The target is pathogenesis-related protein 1 from Brassicales.

Target sequence: MFHKVAIETLVLLLLINYLTQIDVSSAQYSQYPQSHEYPDSYLRPHNAARAAVKVKPLRWDFGIATVAQDYANHLASGPCSLEHSSGPYGENLAFGSGDMSAAQAVAMWVHEKSYYDFYSNSCHGPACGHYTQVVWRGSARLGCGKAKCNNGASIVVCNYDPAGNYIGARPY

Starting binder, a nanobody, numbered sequentially along its chain: QVQLQESGGGLVQPGGSLRLSCAASGDVFSISMMGWYRQSPGKQRELVATIKASGKTFHVYSVKGRFTISRENAKNAWYLQMNSLKPEDTGVYYCHARFTDNLRSWGQGTQVTVSS

The predicted pose of the binder on its target:
Amino acid sequence: MFHKVAIETLVLLLLINYLTQIDVSSAQYSQYPQSHEYPDSYLRPHNAARAAVKVKPLRWDFGIATVAQDYANHLASGPCSLEHSSGPYGENLAFGSGDMSAAQAVAMWVHEKSYYDFYSNSCHGPACGHYTQVVWRGSARLGCGKAKCNNGASIVVCNYDPAGNYIGARPY
Amino acid sequence: QVQLQESGGGLVQPGGSLRLSCAASGDVFSISMMGWYRQSPGKQRELVATIKASGKTFHVYSVKGRFTISRENAKNAWYLQMNSLKPEDTGVYYCHARFTDNLRSWGQGTQVTVSS
Repeated sequence: MFHKVAIETLVLLLLINYLTQIDVSSAQYSQYPQSHEYPDSYLRPHNAARAAVKVKPLRWDFGIATVAQDYANHLASGPCSLEHSSGPYGENLAFGSGDMSAAQAVAMWVHEKSYYDFYSNSCHGPACGHYTQVVWRGSARLGCGKAKCNNGASIVVCNYDPAGNYIGARPY
Repeated sequence: QVQLQESGGGLVQPGGSLRLSCAASGDVFSISMMGWYRQSPGKQRELVATIKASGKTFHVYSVKGRFTISRENAKNAWYLQMNSLKPEDTGVYYCHARFTDNLRSWGQGTQVTVSS
């Protein structure tokens, strides 16, 4: 009697554990688009640029990343354009043909450093506002998302909290 | 540089109306989006409404149908028409410009008080 009940209980527990593992795995894959990037793929190049100017590293925030991913999906489902959200965070957008990586998106933003003059706090090129947000000393949290547009292009959204780029203030 | 100045705040009874104005001076053609934010005592600033350079608007749920953001190009001015005001609308209202080069600027704020 005890052996039969113990075996049935063990089999039931193994089956429940098996089903829960399968359910978790399926949910993970269904939540992420094909172009998913890990947080460190965004954080490492951000924090390298920040370290170069002696600014504290950003920390990943999964709540902010959810907001960024939702917005990336929104842009990708429509005209696939670089239109900023109305949200409260600082925001960098990148658009690239094909499968643009997280590191490529951040590198495009950091490249604007070549136009930025620290002493005058001014921009001597087309734009510097993506770079200055990357290195904004007052920003502490980062969340990013990536989505693939219908035309095969990639959209990357990064949000920053607190927001940076206030006129009259210096990024560092 | 662009400077922003809010006006039109004041004391109003519940159910009343106010029209806030945001006047911009300087290079206003670089503004890609104007927004109104509000801050109640002890709370963070929260978005109320935005208008993009294209004319597209957005209003948060709590004000939709009561508030209307608009722009008057000839005067370089943006407005927030606030109708059916409630005590929870009390706060300091700020205009906030977002520029084509990804920069941002705040106005100085105007007080709105809704009390019976």

Every structure and every outcome described here is computed; no assay has measured whether any of these designs binds.

For binding to the target, lysine 52 to glutamate together with phenylalanine 99 to isoleucine is predicted to be harmful, and by a large margin. In the starting design, Lys52 in CDR2 forms a salt bridge with the target's Glu83, while Phe99 in CDR3 rests against the target's Ile167. The mutant has no reliable modelled pose, so its new contacts cannot be read. A likely contributor is charge: Glu52 would put a negative group near Glu83, where a positive one was. The share due to Ile99 is unknown. The starting design remains the best design so far.

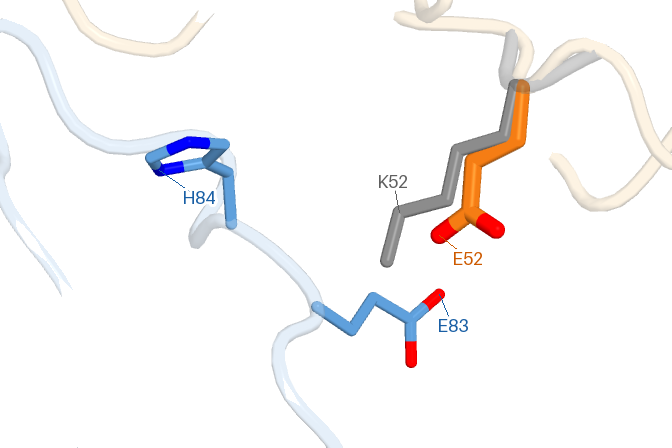
Lysine 52 to glutamate, with the variant laid onto the earlier design's pose, near target residues Glu83 and His84; the old side chain is gray, the new one orange and the target's residues blue. Each close-up shows one of several predicted models, with close polar atoms joined by dashes; some don't hold up in repeat predictions, and the text doesn't count them.

In this binder, methionine 33 to glutamine with aspartate 101 to asparagine is predicted to boost binding, a plain gain. Met33, in CDR1, only skims the target's His84, Ser85 and Ser86. Gln33 instead makes a side-chain hydrogen bond to the backbone of Ser85. Residue 101, in CDR3, lies at the edge of Gly129 both before and after. The new polar contact probably helps, since glutamine can hydrogen-bond where methionine offers only a greasy chain, but the two mutations are not separated. Both are carried forward in the new best design so far.

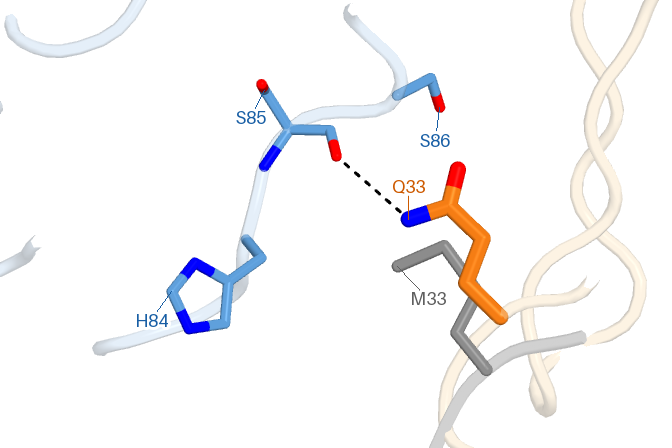
Methionine 33 to glutamine beside target residues His84, Ser85 and Ser86.

For binding to the target, phenylalanine 58 to lysine plus asparagine 102 to serine is predicted to be strongly detrimental. Phe58, in CDR2, lies against the target's Ser86. Asn102, in CDR3, does more: its side chain hydrogen-bonds to Asn92 and to the backbone of Gly129, and its own backbone bonds to Asn165. The model finds no dependable placement for the mutant. Serine's shorter side chain may be unable to span the same partners, though Lys58 could be equally to blame. Neither mutation is kept.

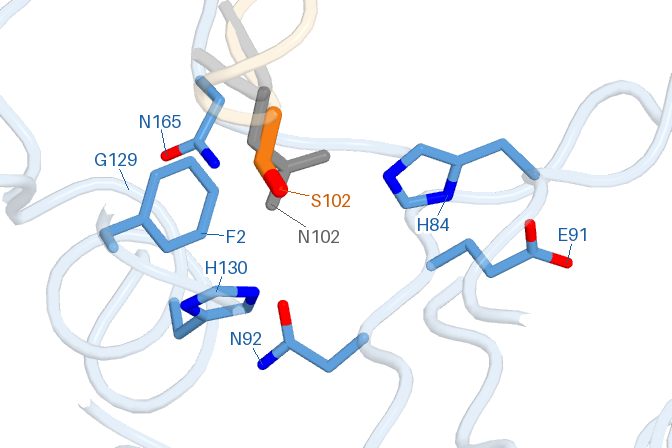
Asparagine 102 to serine, with target residues including Asn92, Gly129 and Asn165.

The variant carrying lysine 56 to arginine and leucine 103 to isoleucine is predicted to bind the target far worse. Lys56, in CDR2, is only marginally near the target's His74, and the swap preserves its positive charge. Leu103, in CDR3, nestles against Asn165 and Ile167. The mutant's pose is too uncertain to interpret. Both replacements are chemically conservative, so the contacts don't explain so large a loss; perhaps the shape of residue 103 matters as well as its greasiness. The best design so far is unchanged.

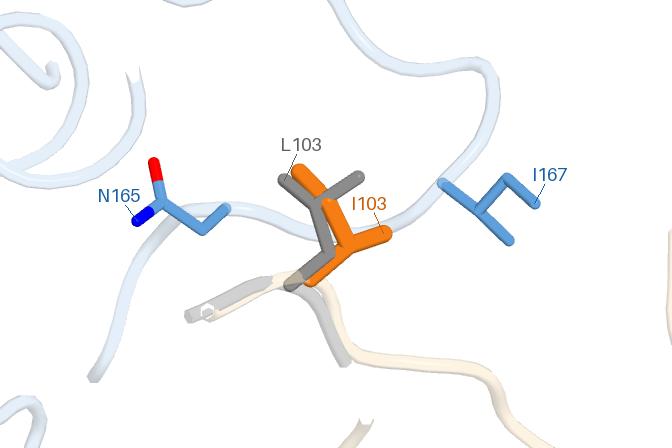
Leucine 103 to isoleucine near target residues Asn165 and Ile167.

Next entry, phenylalanine 99 to isoleucine and leucine 103 to serine; relative to the best design so far, predicted binding deteriorates sharply. These CDR3 neighbors both touch the target's Ile167, and Leu103 also touches Asn165. In the mutant the nanobody is modelled in a different pose, and neither new residue holds a lasting contact with the target. Small, polar Ser103 probably gives up nonpolar contact, but the pair cannot be disentangled. Both mutations are dropped.

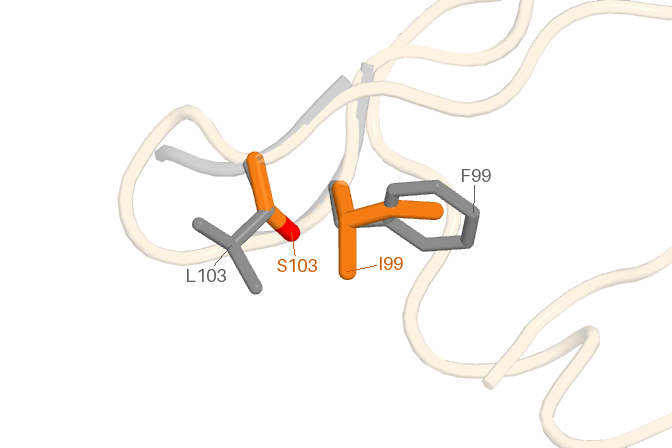
Leucine 103 to serine and phenylalanine 99 to isoleucine, with the old binder laid onto the new pose and no target residue close enough to be drawn.

For binding to the target, arginine 104 to asparagine with serine 105 to glycine is predicted to be very harmful. Arg104, in CDR3, has a side chain that hydrogen-bonds to the backbone of Tyr89 and lies along Ala163 and Tyr166; its backbone also pairs with the backbones of Asn165 and Ile167. Ser105 is just within reach of Tyr166 and Ile167. No trustworthy pose emerges for the mutant. Asparagine is shorter and uncharged, so it may not replace arginine's reach, but Gly105 may contribute too. The earlier residues stay.

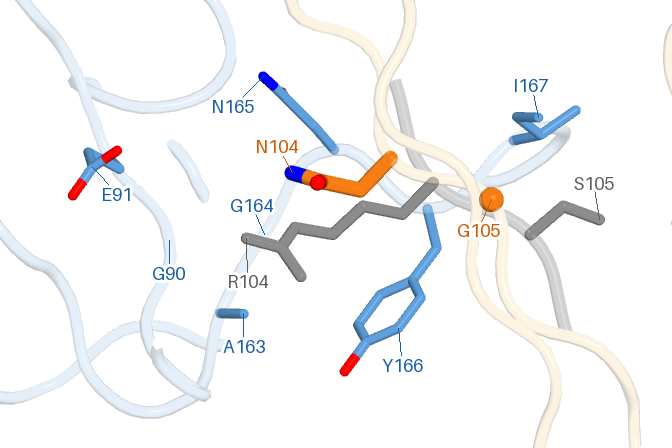
Arginine 104 to asparagine and serine 105 to glycine, with target residues including Ala163, Asn165, Tyr166 and Ile167.

In this binder, histidine 96 to phenylalanine is predicted to reduce binding greatly. His96 sits in CDR3, at the fringe of the target's Tyr166, with little direct contact to lose. Even so, the mutant yields no pose worth trusting. Phenylalanine keeps an aromatic ring but loses histidine's polar nitrogens. Whether that is the cause is unclear, because the recorded contacts are too slight to account for the drop. Histidine is retained.

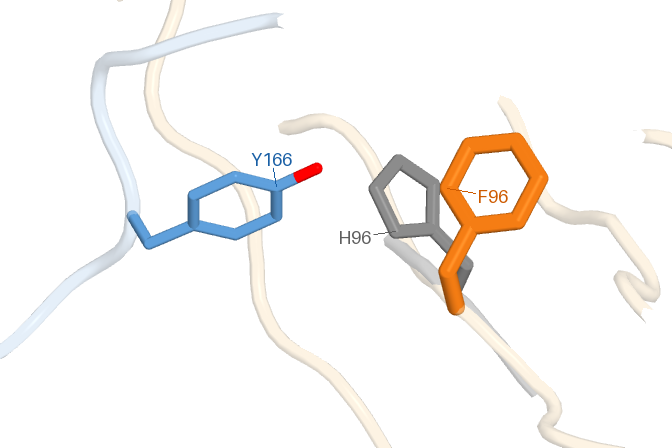
Histidine 96 to phenylalanine near target residue Tyr166.

For binding to the target, leucine 103 to glutamine is predicted to be severely detrimental. This mutation is tested alone, so the outcome belongs to position 103. Leu103 presses against Asn165 and Ile167; with Gln103 the model cannot commit to a binding pose. The plausible reason is polarity: glutamine is of similar size but puts an amide where a nonpolar side chain meets Ile167. Leucine stays in the best design so far.

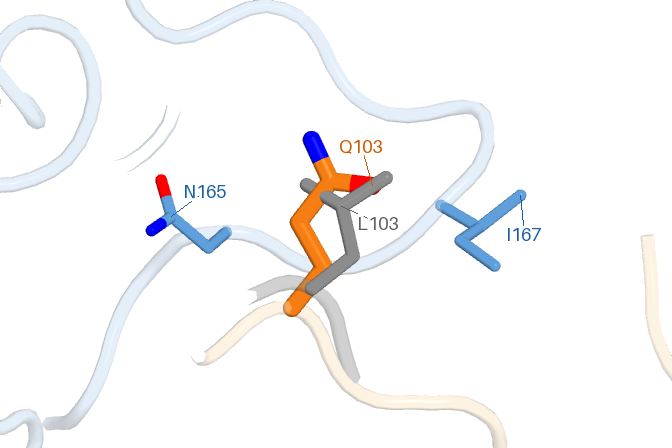
Leucine 103 to glutamine, with the variant laid onto the earlier design's pose, near target residues Asn165 and Ile167.

The glutamine 33 to tyrosine variant is predicted to bind the target much worse. Gln33 is the CDR1 residue whose side chain hydrogen-bonds to the backbone of Ser85. Once it becomes tyrosine, the modelled complex is no longer well defined. Tyrosine can also hydrogen-bond, so polarity alone is no explanation; its bulky ring may simply be too large here. Glutamine is kept.

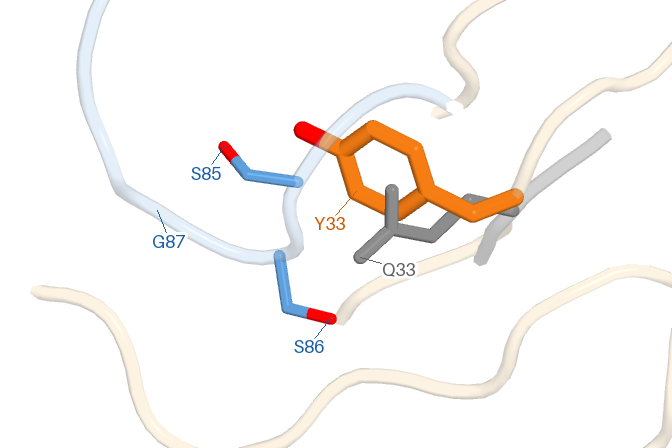
Glutamine 33 to tyrosine beside target residues Ser85, Ser86 and Gly87.

Next entry, phenylalanine 58 to valine and arginine 104 to methionine; relative to the best design so far, predicted binding deteriorates, though less drastically than in many mutants above. Val58 still touches Ser86. Met104 keeps the backbone pairing with Asn165 and Ile167 and the contact with Tyr166, but loses the side-chain hydrogen bond to Tyr89's backbone and the contact with Ala163. Methionine lacks arginine's charge and hydrogen-bonding groups, which fits the loss. Arg98 now bonds to Tyr89's backbone but gives up its hydrogen bond to His84, so the net effect is hard to assign. Neither mutation is adopted.

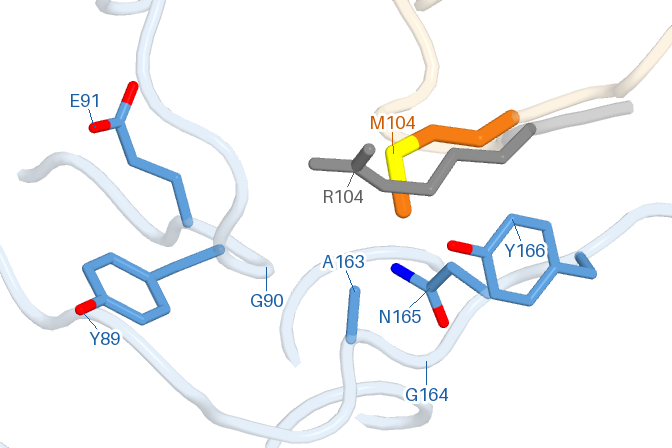
Arginine 104 to methionine, with target residues including Tyr89, Ala163, Asn165 and Tyr166.

For binding to the target, histidine 96 to asparagine with serine 105 to arginine is predicted to be extremely harmful. Both CDR3 positions lie at the margin of Tyr166, and Ser105 also comes near Ile167. The mutant has no pose firm enough to describe. Arginine is much larger than serine and adds a charge, which may disturb a tight spot, but the contacts don't settle which mutation matters. The original pair is retained.

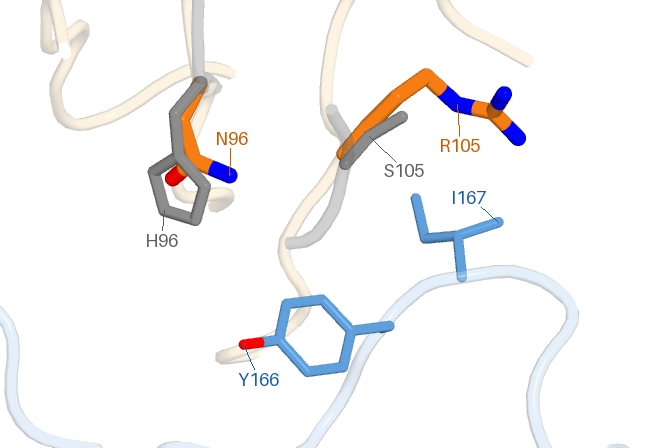
Serine 105 to arginine and histidine 96 to asparagine near target residues Tyr166 and Ile167.

In this binder, arginine 98 to phenylalanine plus asparagine 102 to arginine is predicted to reduce binding heavily. Arg98, in CDR3, hydrogen-bonds through its side chain to His84 and to the backbone of Ser85. Asn102 bridges Asn92, Gly129 and Asn165. The model offers no convincing arrangement for the double mutant. Phe98 cannot supply arginine's side-chain hydrogen bonds, and Arg102 is far bulkier than asparagine; either could contribute. The best design so far stands.

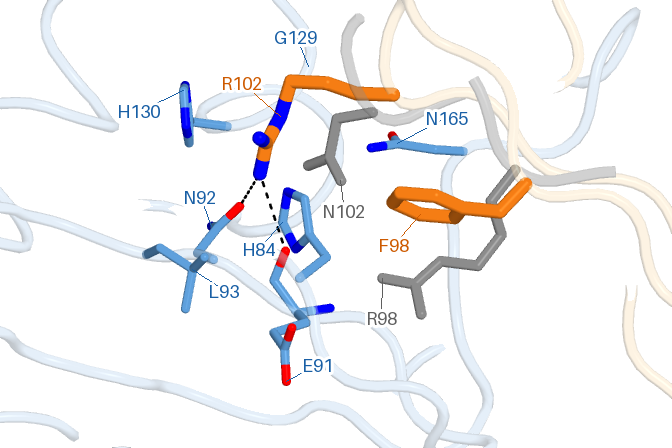
Asparagine 102 to arginine and arginine 98 to phenylalanine, with target residues including His84, Asn92, Gly129 and Asn165.

For binding to the target, arginine 104 to glutamate is predicted to be detrimental, a plain loss. Here position 104 is changed alone. Arg104's links to Tyr89, Ala163, Asn165, Tyr166 and Ile167 disappear, and the nanobody is modelled in another pose in which Glu104 has no stable partner on the target. Reversing the charge, on a shorter side chain, is the likely culprit. Arginine remains.

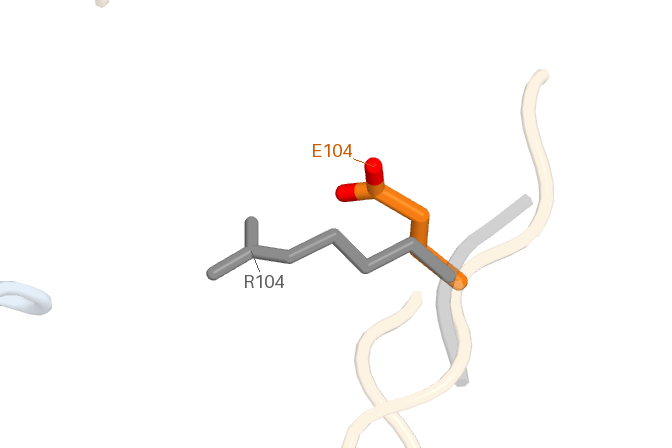
Arginine 104 to glutamate, with the old binder laid onto the new pose and no target residue close enough to be drawn.

The variant with glutamine 33 to glycine and arginine 98 to serine is predicted to bind the target far worse. Both original side chains hydrogen-bond to the backbone of Ser85, and Arg98 also engages His84. Neither replacement keeps a steady hold on the target. Elsewhere Tyr37 gains a hydrogen bond to Gly87's backbone, while Phe58 loses Ser86. Removing two long polar side chains probably costs more than such gains return. Both mutations are discarded.

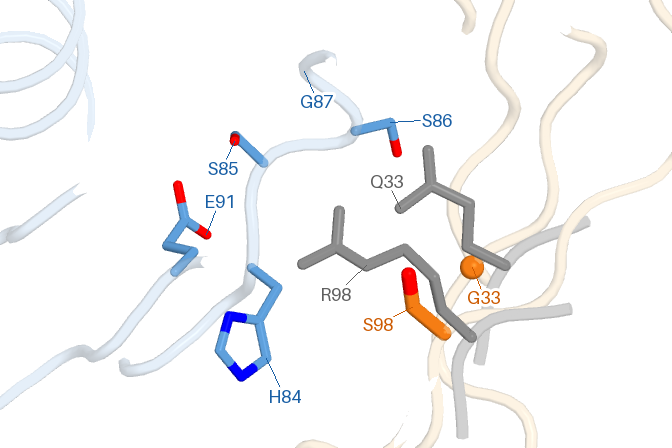
Arginine 98 to serine and glutamine 33 to glycine, with target residues including His84, Ser85 and Glu91.

Next entry, phenylalanine 58 to methionine; relative to the best design so far, predicted binding improves plainly. The CDR2 side chain touches Ser86 before and after, while Arg98 loses its contacts with His84. The listed contacts therefore don't explain the gain; methionine's flexible, nonpolar chain may simply suit the spot better than a rigid ring. Met58 is carried forward.

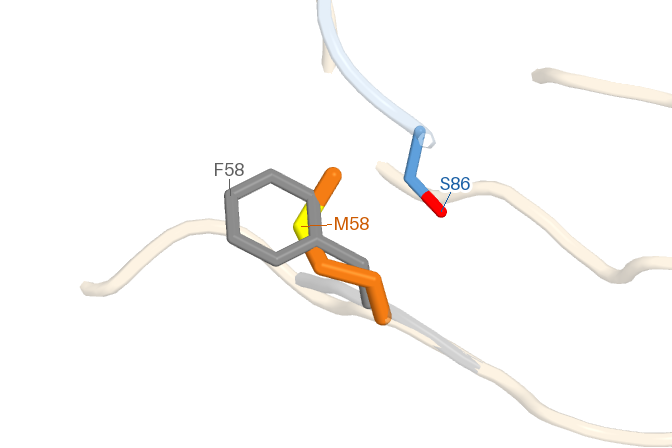
Phenylalanine 58 to methionine beside target residue Ser86.

For binding to the target, phenylalanine 99 to tyrosine with leucine 103 to phenylalanine is predicted to be beneficial, again a plain gain. Tyr99 still lies against Ile167. Phe103 keeps Asn165 and Ile167 and adds Gly129 and Thr132. The larger aromatic side chain at 103 plausibly covers more of the surface, though the pair is not tested apart. Both mutations enter the new best design so far.

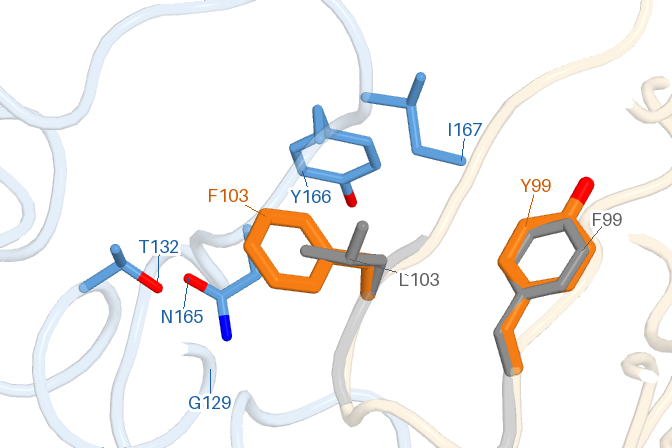
Leucine 103 to phenylalanine and phenylalanine 99 to tyrosine, with target residues including Gly129, Thr132, Asn165 and Ile167.

In this binder, asparagine 102 to phenylalanine is predicted to reduce binding by a large margin. Asn102's side chain hydrogen-bonds to Asn92 and to the backbones of Glu91 and Gly129, and its backbone bonds to Asn165. Phe102 has none of these and touches His84 instead. Arg98 also loses a salt bridge with Glu91, and Gln33 its bond to Ser85. A nonpolar ring cannot replace the amide's hydrogen bonds, the likeliest reason for the loss. Asparagine stays.

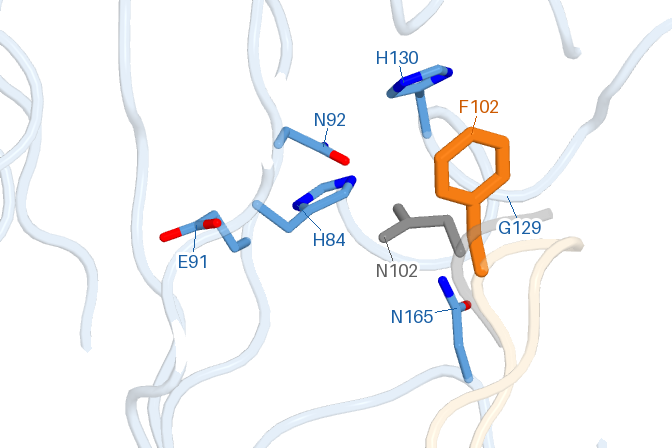
Asparagine 102 to phenylalanine, with target residues including His84, Asn92, Gly129 and Asn165.

The best design overall is therefore the one with Gln33, Asn101, Met58, Tyr99 and Phe103, predicted to bind far better than the starting design.

Final binder sequence: QVQLQESGGGLVQPGGSLRLSCAASGDVFSISQMGWYRQSPGKQRELVATIKASGKTMHVYSVKGRFTISRENAKNAWYLQMNSLKPEDTGVYYCHARYTNNFRSWGQGTQVTVSS

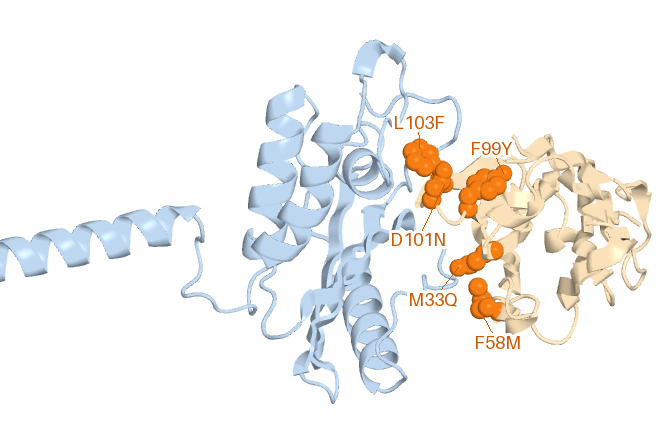
The whole final complex, with the target pale blue, the binder pale orange and the side chains that differ from the start shown as orange spheres.

What does this target want from a binder? The predictions favor a CDR3 that reaches both the strand around Glu91 and the loop from Ala163 to Ile167. Position 102 favors asparagine, whose compact amide serves several polar partners; serine, arginine and phenylalanine all fare far worse, though only phenylalanine is tested alone. Position 104 favors arginine, long and positive; glutamate alone is worse, and asparagine and methionine lose in pairs. Position 103 favors a large nonpolar side chain, with phenylalanine best so far. Glutamine fails there alone, and serine and isoleucine fail in company. An aromatic residue at 99 looks suitable beside Ile167, but every test there is paired.

Around the loop from Glu83 to Pro88, the predictions favor glutamine at 33, rather than bulky tyrosine, and methionine at 58. Lysine at 52 and arginine at 98 appear worth keeping for their charge and hydrogen bonds, although their replacements are never isolated. His96 should also be left alone: phenylalanine there is strongly unfavorable, for reasons the contacts don't reveal. Above all, the predictions advise against negative charge at 104, probably also at 52, and against trading the hydrogen bonds of Asn102 for greasy bulk.